# Fitting a helical minibinder to an NlpC/P60 protein

A phenylalanine on a helix of the target reaches between both helices of a 63-residue minibinder. The target is an NlpC/P60 domain-containing protein from Chlamydiota, and the sequence here may be just one domain of it. Structures and outcomes alike are computed, so a prediction rather than an assay decides each verdict.

Target sequence: MSTIVYAPVPVLNTPGFASCFGGEDGRSIPLDEQGLMRGLETILLPGSSLILKQKISEHIWRIETPSYSGEKLYIDKRLINEKPSIEQPSKLTSQKICETLKELKGTPYLWGGNWPLGIDEMLNLYPPAFAVNFFSLSPKIQNAWLLKGVDCSGLLYYATNGHTPRNTSDLVNYGKTVSLKKEIVQIIEPLDLIVWKGHVIIVIDKETCIESTMENGVHLRSLSERVKEVLKTRKPVNENPSDDSFVIRRWHAKF

Starting binder: DEIRRVFEEFIQNLRRLVKFYTALLKQSRGRSPEDKRIIPRSFVEDLAEIIRQFIQQLRQALQ

Folding the sequences together gives this model.
Amino acid sequence: MSTIVYAPVPVLNTPGFASCFGGEDGRSIPLDEQGLMRGLETILLPGSSLILKQKISEHIWRIETPSYSGEKLYIDKRLINEKPSIEQPSKLTSQKICETLKELKGTPYLWGGNWPLGIDEMLNLYPPAFAVNFFSLSPKIQNAWLLKGVDCSGLLYYATNGHTPRNTSDLVNYGKTVSLKKEIVQIIEPLDLIVWKGHVIIVIDKETCIESTMENGVHLRSLSERVKEVLKTRKPVNENPSDDSFVIRRWHAKF
Amino acid sequence: DEIRRVFEEFIQNLRRLVKFYTALLKQSRGRSPEDKRIIPRSFVEDLAEIIRQFIQQLRQALQ
Repeated sequence: MSTIVYAPVPVLNTPGFASCFGGEDGRSIPLDEQGLMRGLETILLPGSSLILKQKISEHIWRIETPSYSGEKLYIDKRLINEKPSIEQPSKLTSQKICETLKELKGTPYLWGGNWPLGIDEMLNLYPPAFAVNFFSLSPKIQNAWLLKGVDCSGLLYYATNGHTPRNTSDLVNYGKTVSLKKEIVQIIEPLDLIVWKGHVIIVIDKETCIESTMENGVHLRSLSERVKEVLKTRKPVNENPSDDSFVIRRWHAKF
Repeated sequence: DEIRRVFEEFIQNLRRLVKFYTALLKQSRGRSPEDKRIIPRSFVEDLAEIIRQFIQQLRQALQ
């Protein structure tokens, strides 16, 4: 059954939503040794379509979607019945995308996240145990429970209203190569991507870039300083970056 | 900018608080009177924490 979502819909790689949001004690989130909840794959943006493939339990369905590749994608169907909040996307321009990115400064990091302010309904659908004071739980637990935050590529995905690939594994091939005939800072343009599998840094202007990291969330950096840091451990290449390289991608000419 | 974001987060948390406790009251029709008395206490405690977080974030934004 095909449908369109009108609100953000989290997509997990596990059907165990109740185990993720509240845990066994009704007050926890299962986090790995890096402090990350790895169950979130992506969040379907309003206007996305999906196909309901298999009912797993009363509310949990396995799905397929044009927006994200995978065989183990699960949603809570109650979230697709949310009251519509249909906004037609405004025409995206490079200037508007940069403005949106800068407005997101201070957004926490969330693995799989691409809806910065989170999804309020998560607290209602997966409430803590009775008498638990949710807002007294750690910020990390609250953010993960509400799916508040963005990962490195989810930042860009949100800011472009889904017009860029969701994961860095595809971003490294997106757009065209920036020629490295001169120093990187001299040839780079706003919205160029400094990217490798596992991370992306988004250029804002000749002096500034923005990224979402596990340690600092969404934050601005000096472009020249950040490029120097990357160059300490990685070589620029034109395509197919390896463990010790990166690419610069220019994708925004059409905006 | 940073101050505006601190206020926006505060307002959002208040909205979440109200929505959550409204739903909790509706779902608690079958609970004992003693359990039902816990709900307003819990609301006040969560509200106090939201206010504490707001004040802390505002102080950081103003330094």

That phenylalanine is F135, surrounded by the binder's N13 and L17 from helix 1 and D46, E49 and I50 from helix 2. Nearby, a target loop presents P127, P128, F130, A131 and N133, while the target's D120 and E121 form salt bridges with binder R16 and K19. Each mutant is made from, and compared with, the baseline: the best design so far.

## Around the target's loop

What does K26R do in binder helix 1? Predicted affinity stays about the same, and the baseline stands. Neither lysine nor arginine keeps a lasting contact with the target, so one positive side chain simply replaces another.

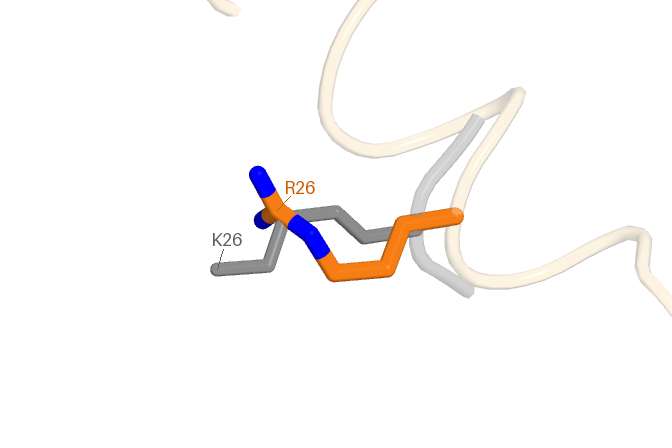
K26R, with the old side chain in gray and the new in orange; target residues, blue in close-ups, are too distant to appear here. Here and below, any dashes link polar atoms that lie close in one sampled model; some don't hold up in repeat predictions, and the text doesn't count them.

How does R31Y fare in the loop between the binder's helices? It is computed to be favorable and joins the baseline. Both side chains lie against target F130, but an aromatic ring is plausibly a better partner for phenylalanine than a flexible, charged arginine.

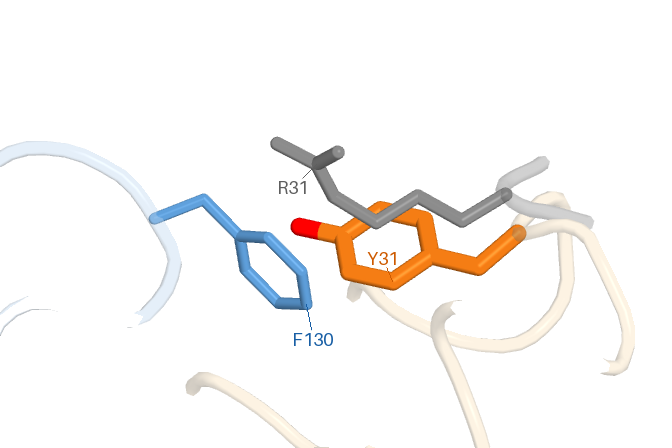
Binder change R31Y beside target F130.

What about F20L in helix 1, with S42V and A48Q in helix 2? Predicted affinity rises, and all three carry forward. The smaller L20 keeps target P127 and P128 but gives up L123, while binder R16 gains contact with L123 and F135. V42 trades serine's hydrogen bond to target N133 for nonpolar contact with A131, and Q48 has no steady partner. Leucine may make room for R16, though no single change can take the credit.

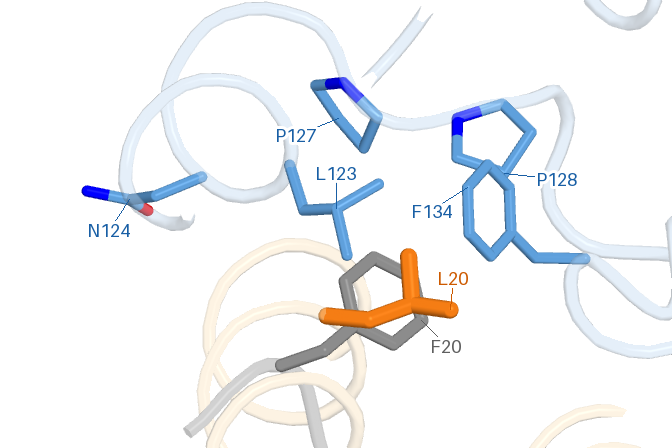
F20L among target L123, N124, P127, P128 and F134.

What happens when the reversal L20F accompanies E45F in helix 2? The pair is predicted to destabilize the complex greatly and is dropped. F20 regains target L123, and binder R16 loses L123 and F135, consistent with competition for space. F45 rests against target N133 but cannot make glutamate's hydrogen bond. Either change could be responsible.

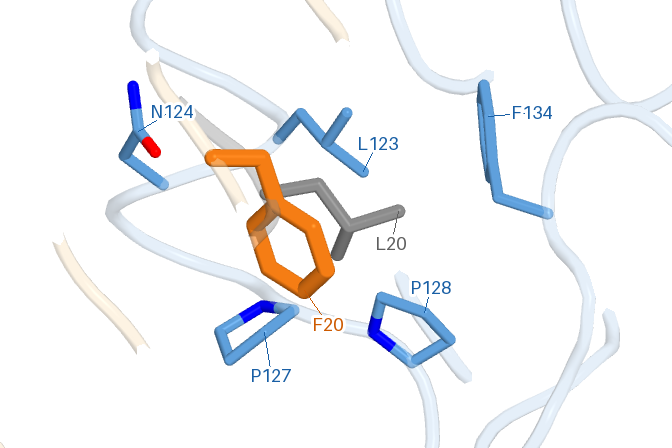
L20F with target L123, N124, P127, P128 and F134.

Does D35V, in helix 2, make a difference? It is expected to hurt, so aspartate stays. Both residues touch target F130; elsewhere, binder I39 gains F130 and L20 loses target P127. These contacts do not clearly explain the result, though a branched, nonpolar valine may suit this helical position less well than a polar residue.

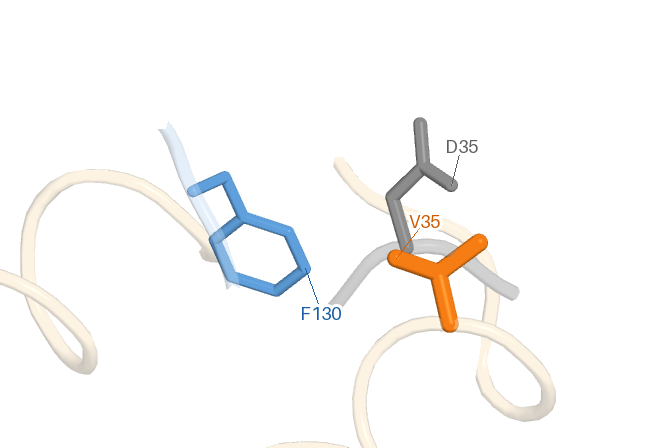
D35V next to target F130.

## The acidic patch and its surroundings

What comes of pairing R16V in helix 1 with D35Y? The predicted effect is strongly negative, and neither is kept. Valine retains the hydrophobic contacts with target L123, F135 and L146, but loses arginine's salt bridge to D120 and hydrogen bond to the L117 backbone. That loss probably outweighs any relief from removing a positive charge near target K148. However, Y35 only grazes target F130 and may share the blame.

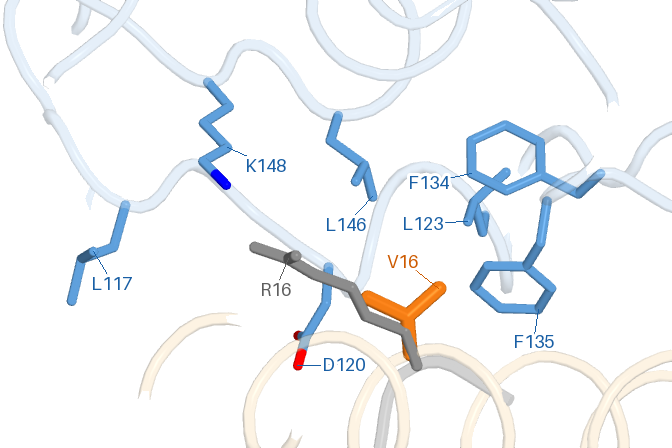
R16V amid target L117, D120, L123, F135, L146 and K148.

How do Q12L and K26Y in helix 1 combine with E49P in helix 2? Predicted affinity falls, leaving the baseline in place. L12 loses glutamine's hydrogen bond to the target's L117 backbone, and Y26 finds no lasting contact. P49 still meets target F135, but proline lacks the backbone NH that a helix uses for hydrogen bonding. Helix strain is a reasonable suspect, although this mutant does not isolate it.

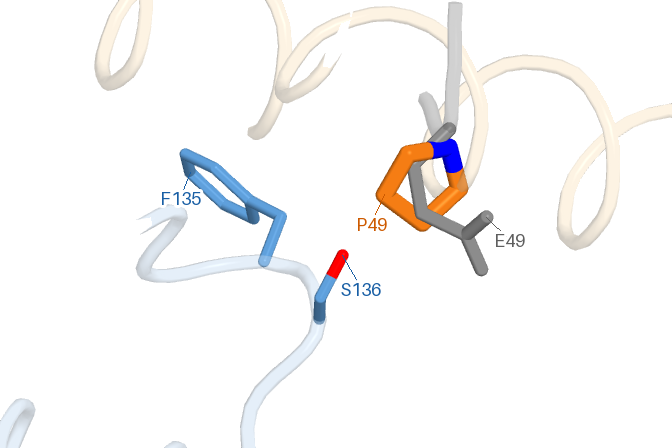
E49P near target F135 and S136.

And K19I with L25T, both in helix 1? Together they are predicted to stabilize the complex, and both enter the baseline. I19 gives up the salt bridge to target E121, keeps D120 and adds L123 and N124. Position 25 has no steady target contact before or after. Nonpolar packing along this target helix may be worth more than the charge pair, though an indirect contribution from T25 remains possible.

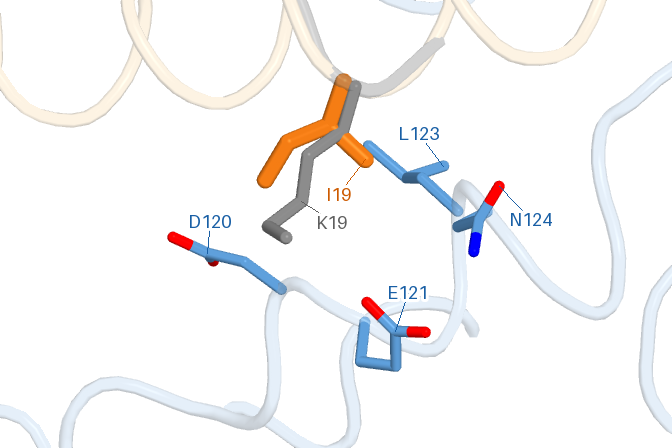
K19I alongside target D120, E121, L123 and N124.

## N133 and the rim of the site

What follows from Q27E, Y31F and E45F, spread over both helices and the loop? The combination is computed to be unfavorable and is set aside. Position 27 still only brushes target P127, and F31 keeps target F130. The clearer difference is at target N133, which loses hydrogen bonds from binder positions 45 and 46. Leaving its amide without those partners may account for the cost.

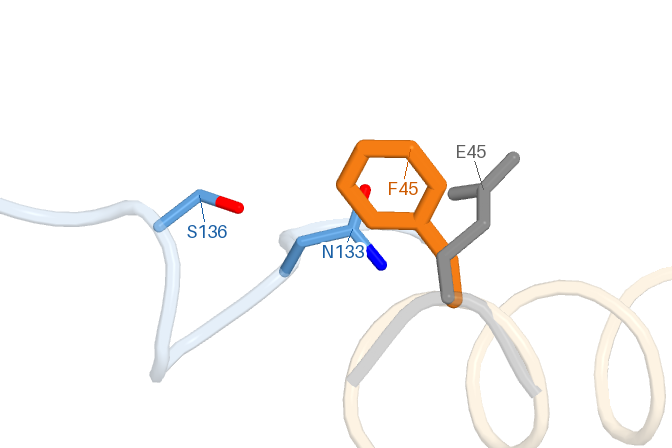
E45F beside target N133 and S136.

Does R5H, near the start of helix 1, matter? The predicted effect is about neutral, and R5 stays. Arginine makes a salt bridge with target E103 and a hydrogen bond to its backbone, whereas histidine hardly reaches it. These interactions apparently add little, perhaps because water competes for them.

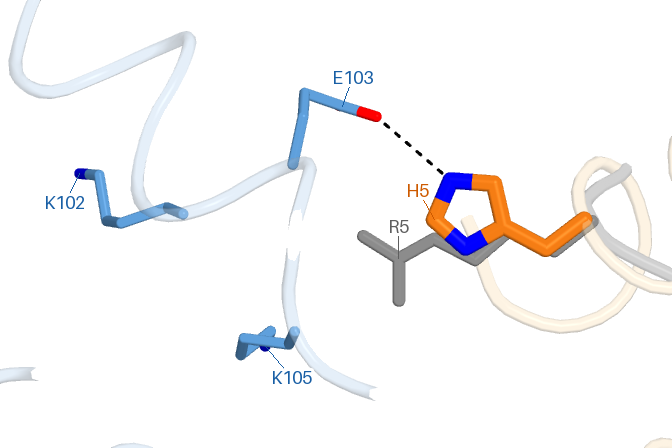
R5H near target K102, E103 and K105.

What do the neighboring changes E45L and D46N do in helix 2? They are expected to hurt and are not adopted. L45 can hydrogen-bond to target N133 only through its own backbone. N46 still touches N133 and F135, but its hydrogen bond moves from N133 to the target's F134 backbone. The two acidic side chains seem better suited to N133, though their separate roles are unresolved.

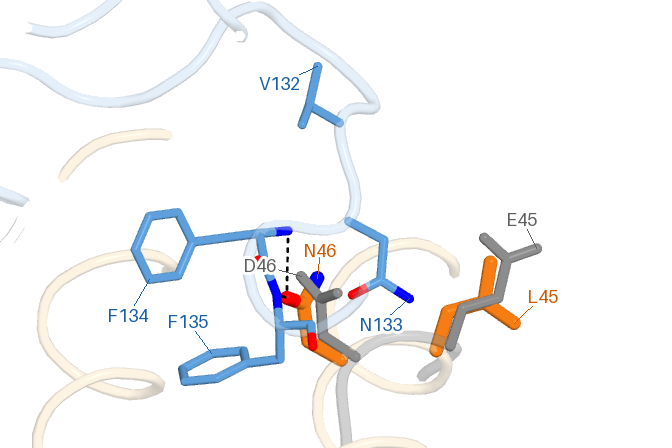
D46N and E45L with target V132, N133, F134 and F135.

How does helix 2 respond to I38L plus E45R? Predicted affinity falls, so the baseline holds. L38 keeps target F130 but loses A131, and R45 hydrogen-bonds to the A131 backbone instead of N133. Binder V42 also loses A131 and N133, suggesting that the helix sits less snugly against the loop.

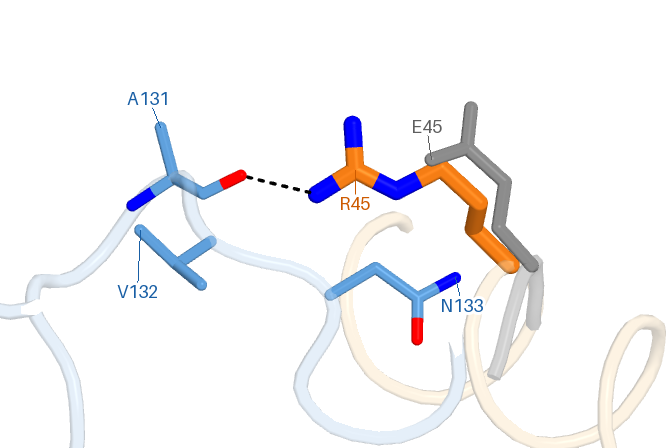
E45R beside target A131, V132 and N133.

What if D35N removes the charge at position 35? The computed result is essentially unchanged, and D35 remains. Asparagine preserves the contact with target F130. Set beside D35V, this suggests that shape or polarity matters more here than charge. Binder R5 and Q12 lose their hydrogen bonds to the target backbone without evident cost.

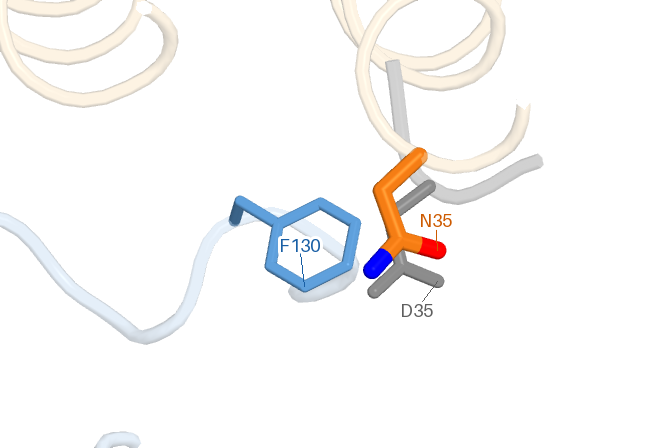
D35N next to target F130.

Where does N13V in helix 1 lead when joined by V42Y and E45H in helix 2? This mutant is computed to be highly unfavorable and is discarded. V13 still meets target F135, but Y42 loses N133 and H45 merely skims it, with no hydrogen bond. Binder L20, L24 and I38 also lose contacts along the target loop. The bulky tyrosine may push that loop away, but the three effects cannot be separated.

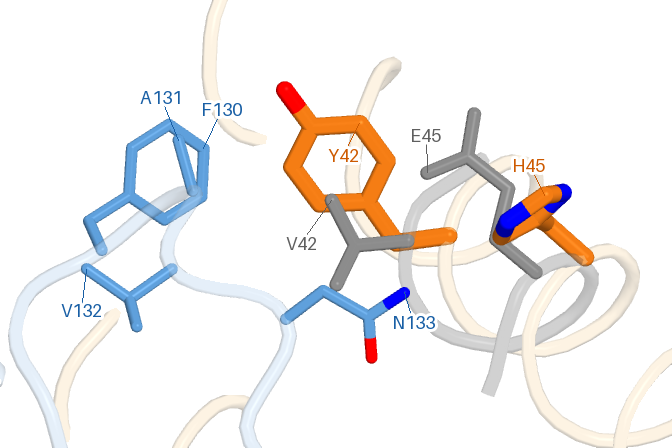
V42Y and E45H with target F130, A131, V132 and N133.

What does L24D do in helix 1? Predicted affinity holds roughly level, and leucine stays. Aspartate keeps target F130, loses P127 and adds a hydrogen bond to the A131 backbone. The new polar contact may offset the lost nonpolar packing.

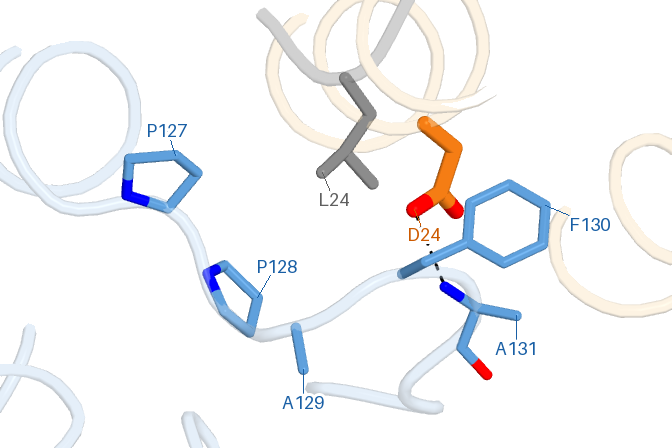
L24D along target P127, P128, A129, F130 and A131.

## The interface as a whole

The best design carries K19I, F20L, L25T, R31Y, S42V and A48Q. Its predicted binding is far better than that of the starting design, and its interface is modelled with confidence.

Final binder: DEIRRVFEEFIQNLRRLVILYTALTKQSRGYSPEDKRIIPRVFVEDLQEIIRQFIQQLRQALQ

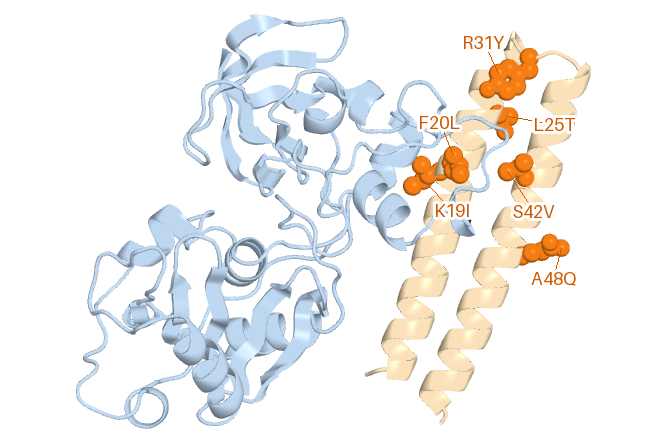
The final complex, with the target in pale blue, the binder in pale orange and side chains that differ from the start as orange spheres.

The predictions favor a binder that surrounds both F135 and F130 of the target. Binder N13, R16, L17, D46, E49 and I50 enclose F135, while L24, Y31, D35, I38 and I39 gather around F130. Tyrosine at 31 is the only gain traced to a single change, and position 35 appears to prefer a small polar side chain over valine.

Mutants with several changes support medium-sized nonpolar residues at binder positions 19, 20 and 42. They also point to arginine at 16, whose long chain covers hydrophobic surface while its tip pairs with target D120, and to acids at 45 and 46 for hydrogen bonding with target N133. Every mutant that replaces E45 is computed to be unfavorable, although none changes it alone.

Binder positions 5, 24 and 26 tolerate the single changes tried. With the caution that combined changes call for, the predictions favor avoiding bulky aromatics at 20 and 42, proline within helix 2, and the loss of the polar side chains that meet target D120 and N133.